# Recognition of CGI121 by a nanobody

Loops present a binder with a mixed chemical problem: their exposed backbone and polar side chains need hydrogen-bond partners, while the nonpolar groups between them need close-fitting cover. The site examined here, on the EKC/KEOPS complex subunit CGI121 from Saccharomycetaceae, was built largely of loops beside helical and strand segments. The binder was a 125-residue nanobody.

Target sequence: MVVSIIPQFPDIKVSLALFEQVKNAKEIRSKMSELSTSFAFIDPRLVCSGEQMYSAIYKTLIEVKYNKMRTRNLNSECVLCLSPTSNISDAFLKFGIKDDSSQLICLKFHTNTDDVDKEQLRTIMTSIVKGQEIEFNDDNLSRFYDEALIRKIYKLSDDFKPQDVNGLSRALVDAIQLRGV

Starting nanobody: DVQLVESGGGLVQPGGSLRLSCAASGRTSGLLASGWFRQAPGKEREFVVAINFFGNKHDAVSLEGRFTISRDNAKNTVYLQINSLRPEDTAVYYCASAPVVRAGTVLNPDGYDYWGQGTLVTVSS

The two are predicted to dock like this:
Amino acid sequence: MVVSIIPQFPDIKVSLALFEQVKNAKEIRSKMSELSTSFAFIDPRLVCSGEQMYSAIYKTLIEVKYNKMRTRNLNSECVLCLSPTSNISDAFLKFGIKDDSSQLICLKFHTNTDDVDKEQLRTIMTSIVKGQEIEFNDDNLSRFYDEALIRKIYKLSDDFKPQDVNGLSRALVDAIQLRGV
Amino acid sequence: DVQLVESGGGLVQPGGSLRLSCAASGRTSGLLASGWFRQAPGKEREFVVAINFFGNKHDAVSLEGRFTISRDNAKNTVYLQINSLRPEDTAVYYCASAPVVRAGTVLNPDGYDYWGQGTLVTVSS
Repeated sequence: MVVSIIPQFPDIKVSLALFEQVKNAKEIRSKMSELSTSFAFIDPRLVCSGEQMYSAIYKTLIEVKYNKMRTRNLNSECVLCLSPTSNISDAFLKFGIKDDSSQLICLKFHTNTDDVDKEQLRTIMTSIVKGQEIEFNDDNLSRFYDEALIRKIYKLSDDFKPQDVNGLSRALVDAIQLRGV
Repeated sequence: DVQLVESGGGLVQPGGSLRLSCAASGRTSGLLASGWFRQAPGKEREFVVAINFFGNKHDAVSLEGRFTISRDNAKNTVYLQINSLRPEDTAVYYCASAPVVRAGTVLNPDGYDYWGQGTLVTVSS
């Protein structure tokens, strides 16, 4: 579990956890109307790097700062901001976990000024997610992303041939940041 | 559940100043919008000022900048500073809050999910 402070938004903390061997994705999805105010549950097949994930986090905070919020909370807004398109239902369908998801990213925005109690938060997360927590980092993310699926969803040109994940990641950051410009 | 409690209302002379407070308690995490509204006797509730979590402010142009909103995120408290008070400012002042901020609804009571009970400001004639 990683807890980050975004320098431009010092009153916000963001918690990111990565789970593998998830057994109850269908149960989680059935409760999303209840859970979405607490967490976002993101499909790691569409996230190739921390850079991509934090780009969506930054865009979320910028959109909300300028009163352009389109969903009901910051967690859901970040799922929308990951998407290359502005269609809310499409973003949730594509970037949210699926009934058969065996990995997930669990994201939470914290809008209070108190320090994040990681052990309390982990207890809450493990009460919801039946799986194994692993470190949220590029090494573990690289185990799960699906480049073919990413290329399809982000509509990357067939001529685009990144040499490594860093090249892919920069293209996704561009797609996230340029949406709605 | 969210509870909003206004304080600082009272009787004040014309030309005076007053500071209202709105303390939020309960499940305040994720509240991104705060606003002040007022209702004079026999009138509809009207927008005064709003602020989002990141400090962007909106105010009613007709109030000529006499009403200033501020926030203290550590205390979950929003303030309304009222200067150069006039008899027509006599009203019940309501604090409101919401988890969502959209430009089209910031001036509208329907854009706010939680409301305080109100605090009376009386400006003597």

All structures and outcomes were computed, and no affinity was measured. Residues are numbered sequentially along each chain, not by an antibody convention. Every mutation was in the nanobody, and each mutant was made from the running best and compared with it.

At the start, CDR1 lay against the target's Thr111, Met69 and Leu74. CDR2 set phenylalanines against the target's Phe9, Ile12 and Val64 and hydrogen-bonded to its Lys65 and Asn67, while CDR3 followed the target loop from Asn67 to Arg72.

Mutant 1. Leu32Trp, in CDR1, made predicted affinity far lower. The leucine had rested against the target's Met69 and Leu74, and with tryptophan no reliable binding arrangement emerged. The rigid indole was probably too large for this nonpolar patch.

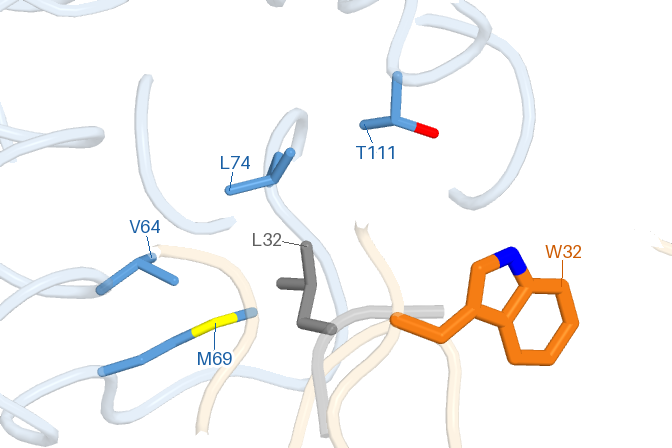
Leu32Trp near target Val64, Met69 and Leu74, with the old side chain gray, the new one orange and target residues blue. In every panel, a dashed line is a polar contact in that particular model; some don't hold up in repeat predictions, and the text doesn't count them.

Mutant 2. With Phe53Val, in CDR2, predicted affinity was much lower. The ring had covered the target's Asp11, Ile12 and Thr111, and the mutant could not be placed with confidence. Valine is also hydrophobic, but presumably could not span that surface.

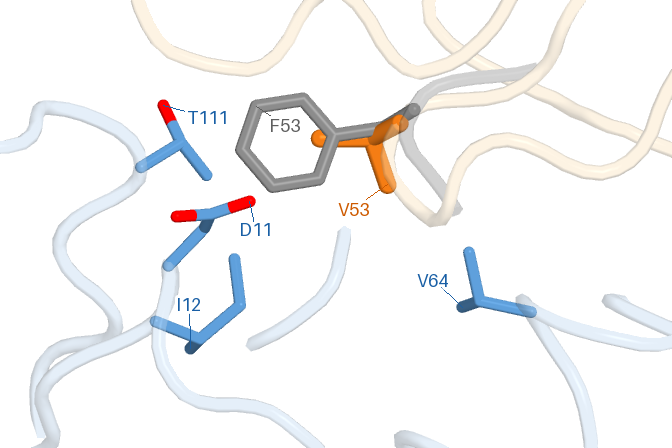
Phe53Val beside target Asp11, Ile12 and Thr111.

Mutant 3. Asn52Gln, Phe54Tyr and Asn56Asp together lowered predicted affinity sharply, leaving the complex ill defined. Both CDR2 asparagines had hydrogen-bonded to the backbone of target Lys65, and Phe54 had nestled among target Phe9, Ile12, Val64 and Lys65. A longer amide, a buried hydroxyl or the loss of a hydrogen-bond donor could each have been responsible.

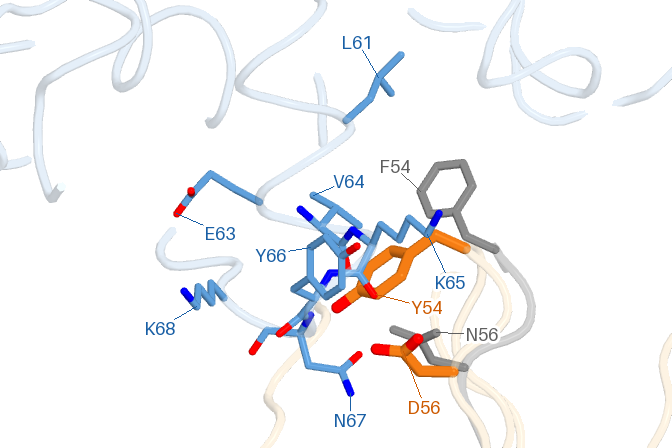
Phe54Tyr and Asn56Asp laid onto the earlier design's pose, near target Leu61, Val64, Lys65 and Asn67.

Mutant 4. Ser29Asp, in CDR1, gave a far higher predicted affinity. Serine had only grazed the target's Thr111, whereas aspartate hydrogen-bonded to that side chain and to the backbone of target Thr111 and Asn112. Its carboxylate apparently had the reach to accept bonds from the loop. This mutant became the running best.

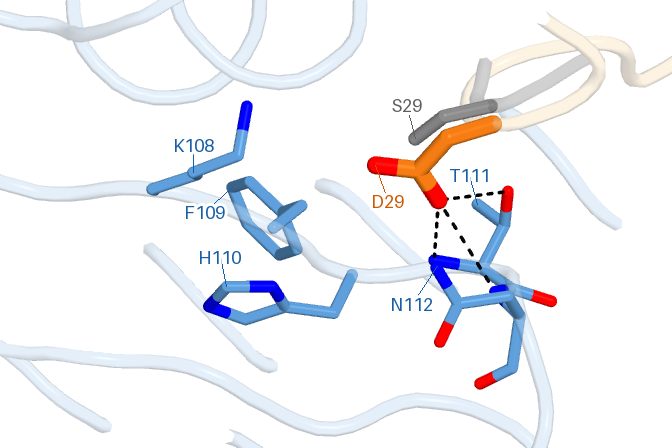
Ser29Asp beside target His110, Thr111 and Asn112.

Mutant 5. Combining Asn52Asp, Phe53Thr and Pro99Ala left predicted affinity much lower, with no dependable model of the complex. Asn52 had bonded to the target's Val64 and Lys65 backbone and to its Asn67; aspartate cannot donate to backbone carbonyls. The Phe53 ring was also gone, as was a CDR3 proline that had lightly touched target Met69 and Arg72, so no single cause stood out.

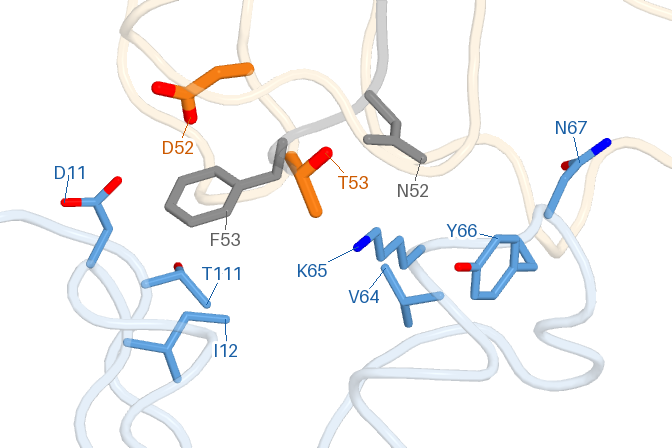
Phe53Thr and Asn52Asp near target Asp11, Ile12, Val64, Lys65 and Asn67.

Mutant 6. Predicted affinity was far lower for Phe53Pro. The contacts with target Asp11, Ile12 and Thr111 gave way to an uncertain placement. Proline may have distorted CDR2, but like valine it also lacked the broad face of phenylalanine.

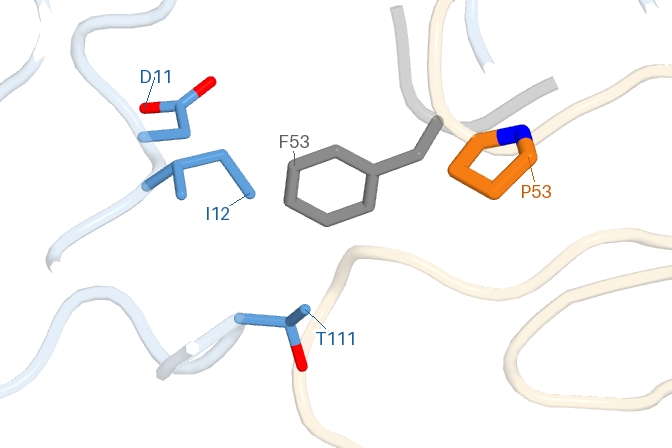
Phe53Pro beside target Asp11, Ile12 and Thr111.

Mutant 7. Val100Ala, in CDR3, left predicted affinity essentially unchanged. Valine had lain against target Arg72, and alanine met both Arg72 and Met69, suggesting that a methyl group sufficed. The nanobody's Arg102 gained contact with target Met69, while its Phe54 lost target Leu61 and its framework Asn73 lost a bond to target Asp11. The running best stood.

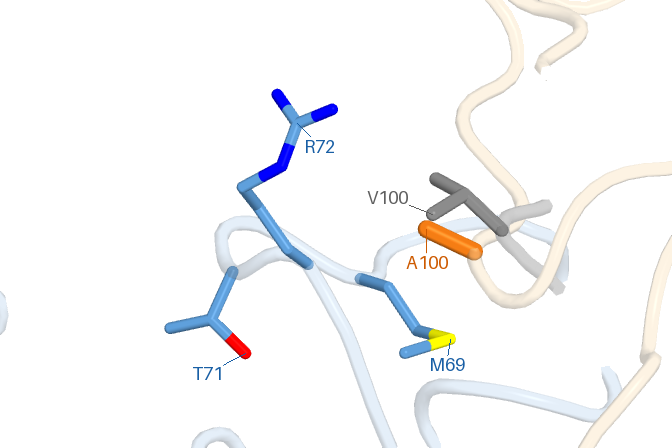
Val100Ala near target Met69, Thr71 and Arg72.

Mutant 8. Leu32Ala with Asn52Arg brought a much lower predicted affinity and no trustworthy structure. Alanine offered little to cover target Met69 and Leu74, and arginine put a long cation where a short amide had bonded near target Lys65. Either mutation might have been enough.

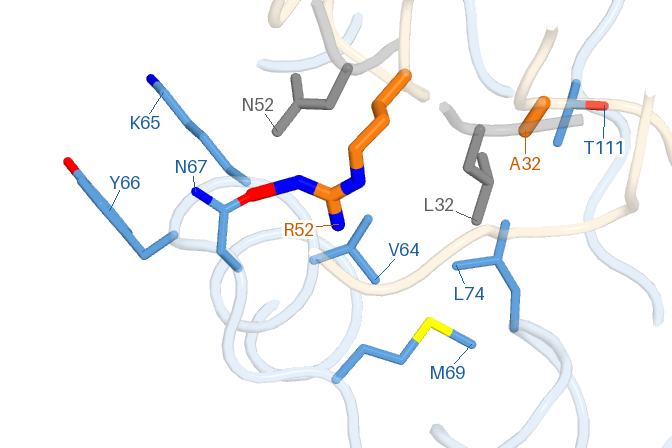
Asn52Arg and Leu32Ala near target Lys65, Asn67, Met69 and Leu74.

Mutant 9. For Phe53Leu, Val100Phe and Arg102Tyr together, predicted affinity was far lower and the binding mode unresolved. Arg102 had hydrogen-bonded to the target backbone from Met69 to Thr71. Its guanidinium was removed along with the ring covering target Ile12, while bulk was added beside target Arg72; these effects could not be separated.

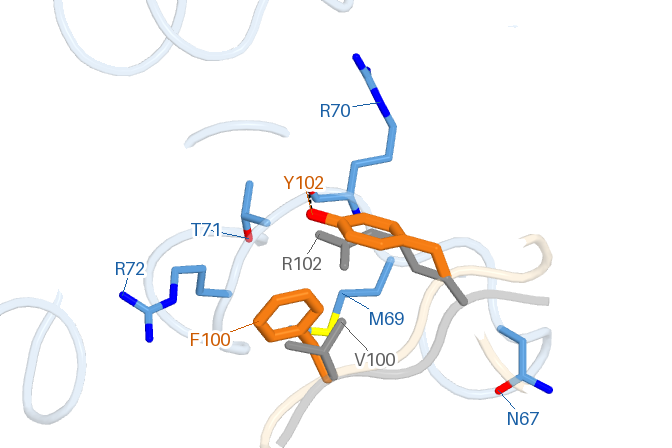
Arg102Tyr and Val100Phe beside target Met69, Arg70, Thr71 and Arg72.

Mutant 10. Thr28Tyr, Asn52Arg and Val101Asn lowered predicted affinity greatly, and no convincing complex formed in the model. Thr28 had only skirted target Thr111, but Val101 had fitted against target Val64, Asn67 and Met69 and paired backbones with Met69. A polar amide may have suited that spot poorly, although the Asn52 bonds were again sacrificed too.

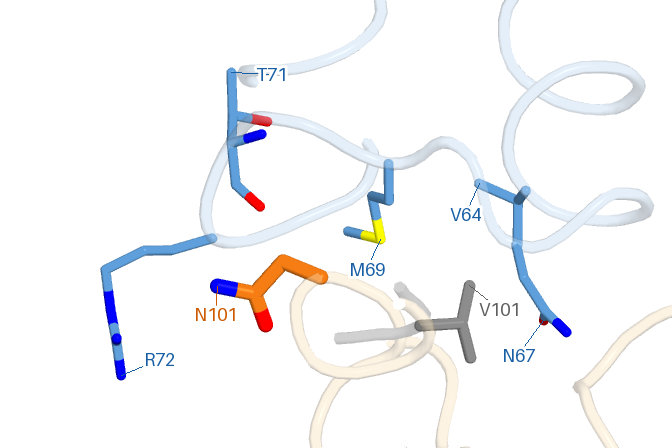
Val101Asn laid onto the earlier design's pose, near target Val64, Asn67 and Met69.

Mutant 11. Leu32Val with Val100Ala made predicted affinity higher. Residue 32 kept target Leu74 but exchanged Met69 for Val64, Ala100 met target Met69 and Arg72, and Asp29 gained a bond to target His110. Since Val100Ala alone had been neutral, the gain probably came from the more compact Val32, alone or in concert with it. Both mutations were carried forward.

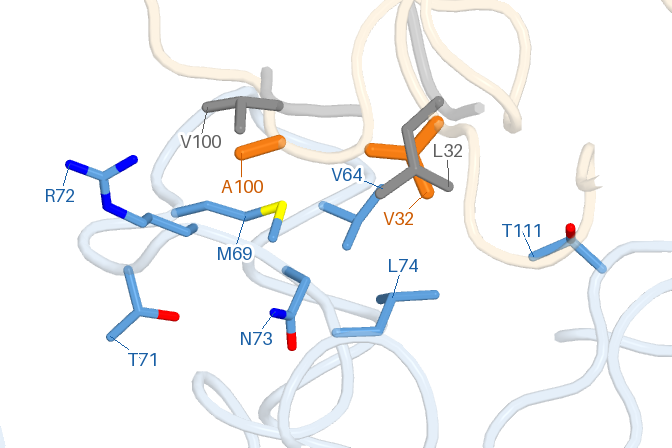
Leu32Val and Val100Ala near target Val64, Met69, Arg72 and Leu74.

Mutant 12. A much lower predicted affinity followed Thr28Tyr, Asp29Leu and Pro99Gln, with the nanobody's position left in doubt. Thr28 had by now bonded to target Asn112, Asp29 had engaged target His110 through Asn112, and Pro99 had sat loosely by target Arg72. Leucine's side chain cannot hydrogen-bond, a plausible but unisolated cause.

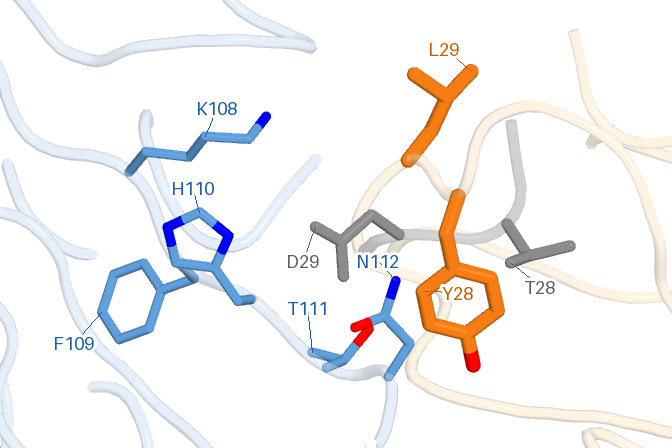
Asp29Leu and Thr28Tyr beside target His110, Thr111 and Asn112.

Mutant 13. Asn52Ala, Phe53Asp and Arg102Thr made predicted affinity far lower, and no credible arrangement was found. The mutations removed the side chains that had bonded to the target backbone at Val64, Lys65, Met69 and Arg70. They also replaced the ring beside target Asp11 with a like charge, which may have compounded the loss.

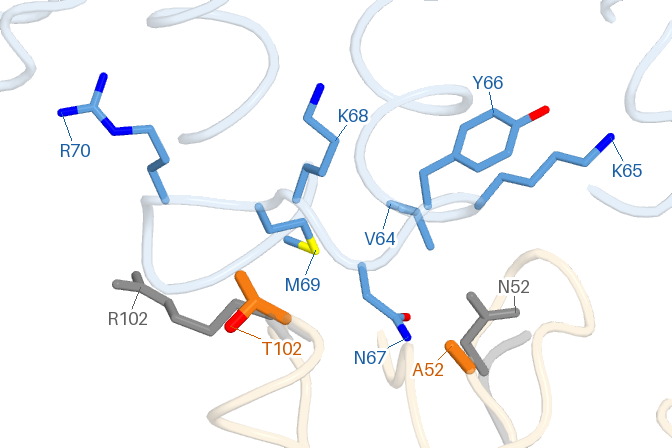
Arg102Thr and Asn52Ala laid onto the earlier design's pose, near target Lys65, Asn67, Met69 and Arg70.

Mutant 14. On reversion by Asp29Ser, predicted affinity was lower. Of aspartate's bonds to target His110, Thr111 and Asn112, serine kept only the link to the Thr111 backbone, and Thr28 lost its bond to target Asn112. This supported the inference that a short hydroxyl side chain engaged the loop less fully.

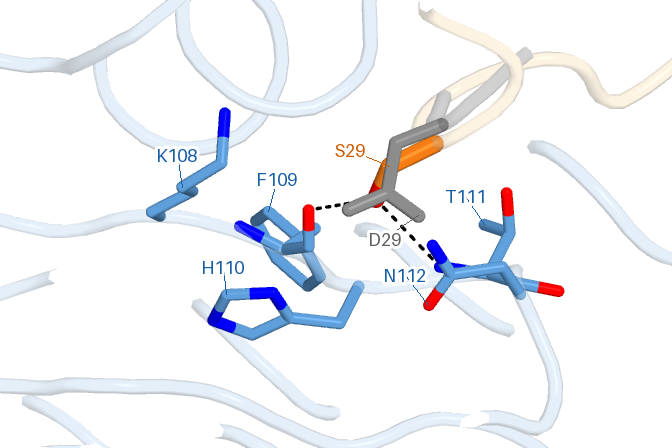
Asp29Ser beside target His110, Thr111 and Asn112.

Mutant 15. Asp29Thr, Leu31Met and Arg102Tyr gave a far lower predicted affinity. Threonine, like serine, held only the target's Thr111 backbone, and the Thr28 bond again disappeared. Residue 31, previously marginal, bonded through its backbone to target Thr111. Tyr102 lay along target Met69 to Thr71, trading arginine's bonds to the Met69 and Arg70 backbone for a bond at Thr71. The new contacts evidently did not compensate.

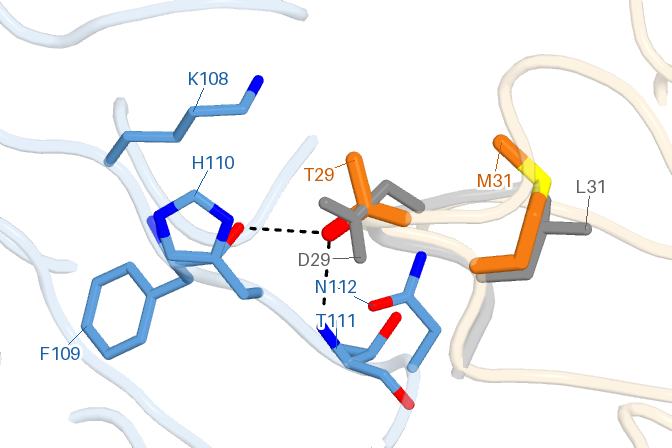
Asp29Thr and Leu31Met near target His110, Thr111 and Asn112.

Mutant 16. Predicted affinity was much lower with Val101Leu and Arg102Trp. Trp102 spread over target Met69 to Arg72 and bonded to the Thr71 backbone in place of Met69 and Arg70. Leu101, however, lost valine's close fit and its backbone pairing with target Met69, and Ala103 lost its pairing with target Asn67. The larger side chains seemed to have pried the two backbones apart.

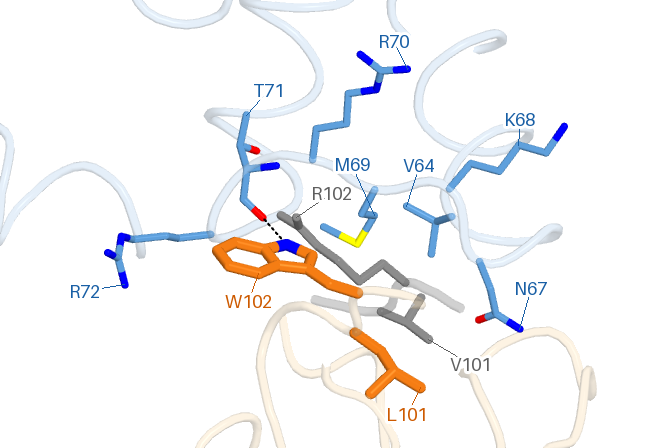
Arg102Trp and Val101Leu along the target loop from Asn67 to Arg72.

Mutant 17. Arg27Glu, Asp29Glu and Gly30Ala together left predicted affinity far lower. Glu29 formed a salt bridge with target Lys108 and bonded to Thr111 through its backbone, but gave up His110 and Asn112. Ala30 lost glycine's backbone bond to target Thr111, and residue 27 lost its faint contact with target Thr37 and Ser38. Thr28 and Phe54 also let go of target Asn112 and Leu61, respectively. The salt bridge apparently could not offset a poorer CDR1 fit.

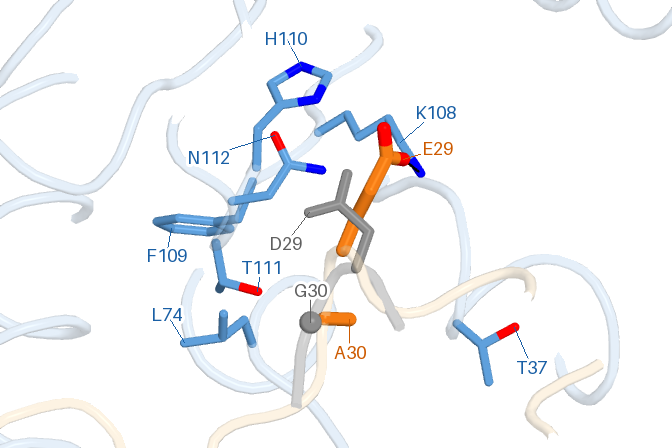
Asp29Glu and Gly30Ala near target Lys108, His110, Thr111 and Asn112.

Mutant 18. With Asp29Asn, His58Asn and Ala103Arg, predicted affinity was higher. Asn29 kept the bonds to target Thr111 and exchanged His110 and Asn112 for the Phe109 backbone, plausibly because an amide can donate as well as accept; Thr28 lost its bond to target Asn112. Asn58 hydrogen-bonded to target Asn67, which histidine had scarcely reached. Arg103 retained the backbone pairing with Asn67 and leaned against it and target Lys68, despite the latter's like charge. All three mutations were kept, though none could be credited individually.

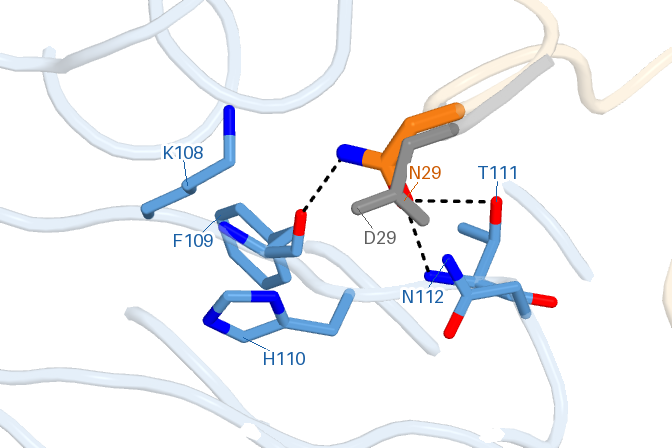
Asp29Asn beside target Phe109, His110 and Thr111.

The last mutant was the best overall, with a confidently modelled interface and a far higher predicted affinity than the start. Its net mutations were Ser29Asn, Leu32Val, His58Asn, Val100Ala and Ala103Arg.

Final nanobody: DVQLVESGGGLVQPGGSLRLSCAASGRTNGLVASGWFRQAPGKEREFVVAINFFGNKNDAVSLEGRFTISRDNAKNTVYLQINSLRPEDTAVYYCASAPAVRRGTVLNPDGYDYWGQGTLVTVSS

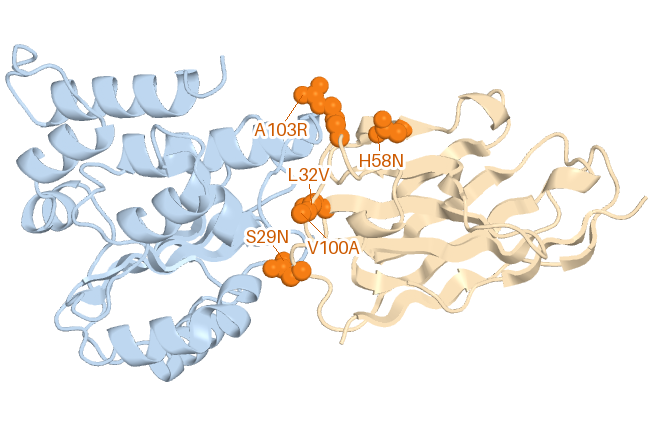
The whole final complex, with the target pale blue, the nanobody pale orange and side chains that differ from the start as orange spheres.

The predictions favored a binder that met this target's exposed backbone with short polar groups and its nonpolar patches with closely sized side chains. In CDR1, that meant aspartate or asparagine at 29 and glycine at 30 against target Thr111, with valine at 32 against target Val64 and Leu74. In CDR2, it meant phenylalanines at 53 and 54 around target Ile12, and asparagines at 52, 56 and 58 facing the target's Val64 to Asn67. In CDR3, a small residue at 100 and valine at 101 accompanied backbone pairing with target Asn67 and Met69. Arginine was best retained at 102, although it was not among the final model's main contacts and was replaced only alongside other mutations.

The clearest things to avoid, by these predictions, were tryptophan at 32, a small replacement for Phe53 and serine at 29. Combinations that replaced Asn52 or enlarged residues 101 and 102 were also disfavored, and a new salt bridge or wider aromatic contact did not rescue mutants that had lost backbone hydrogen bonds.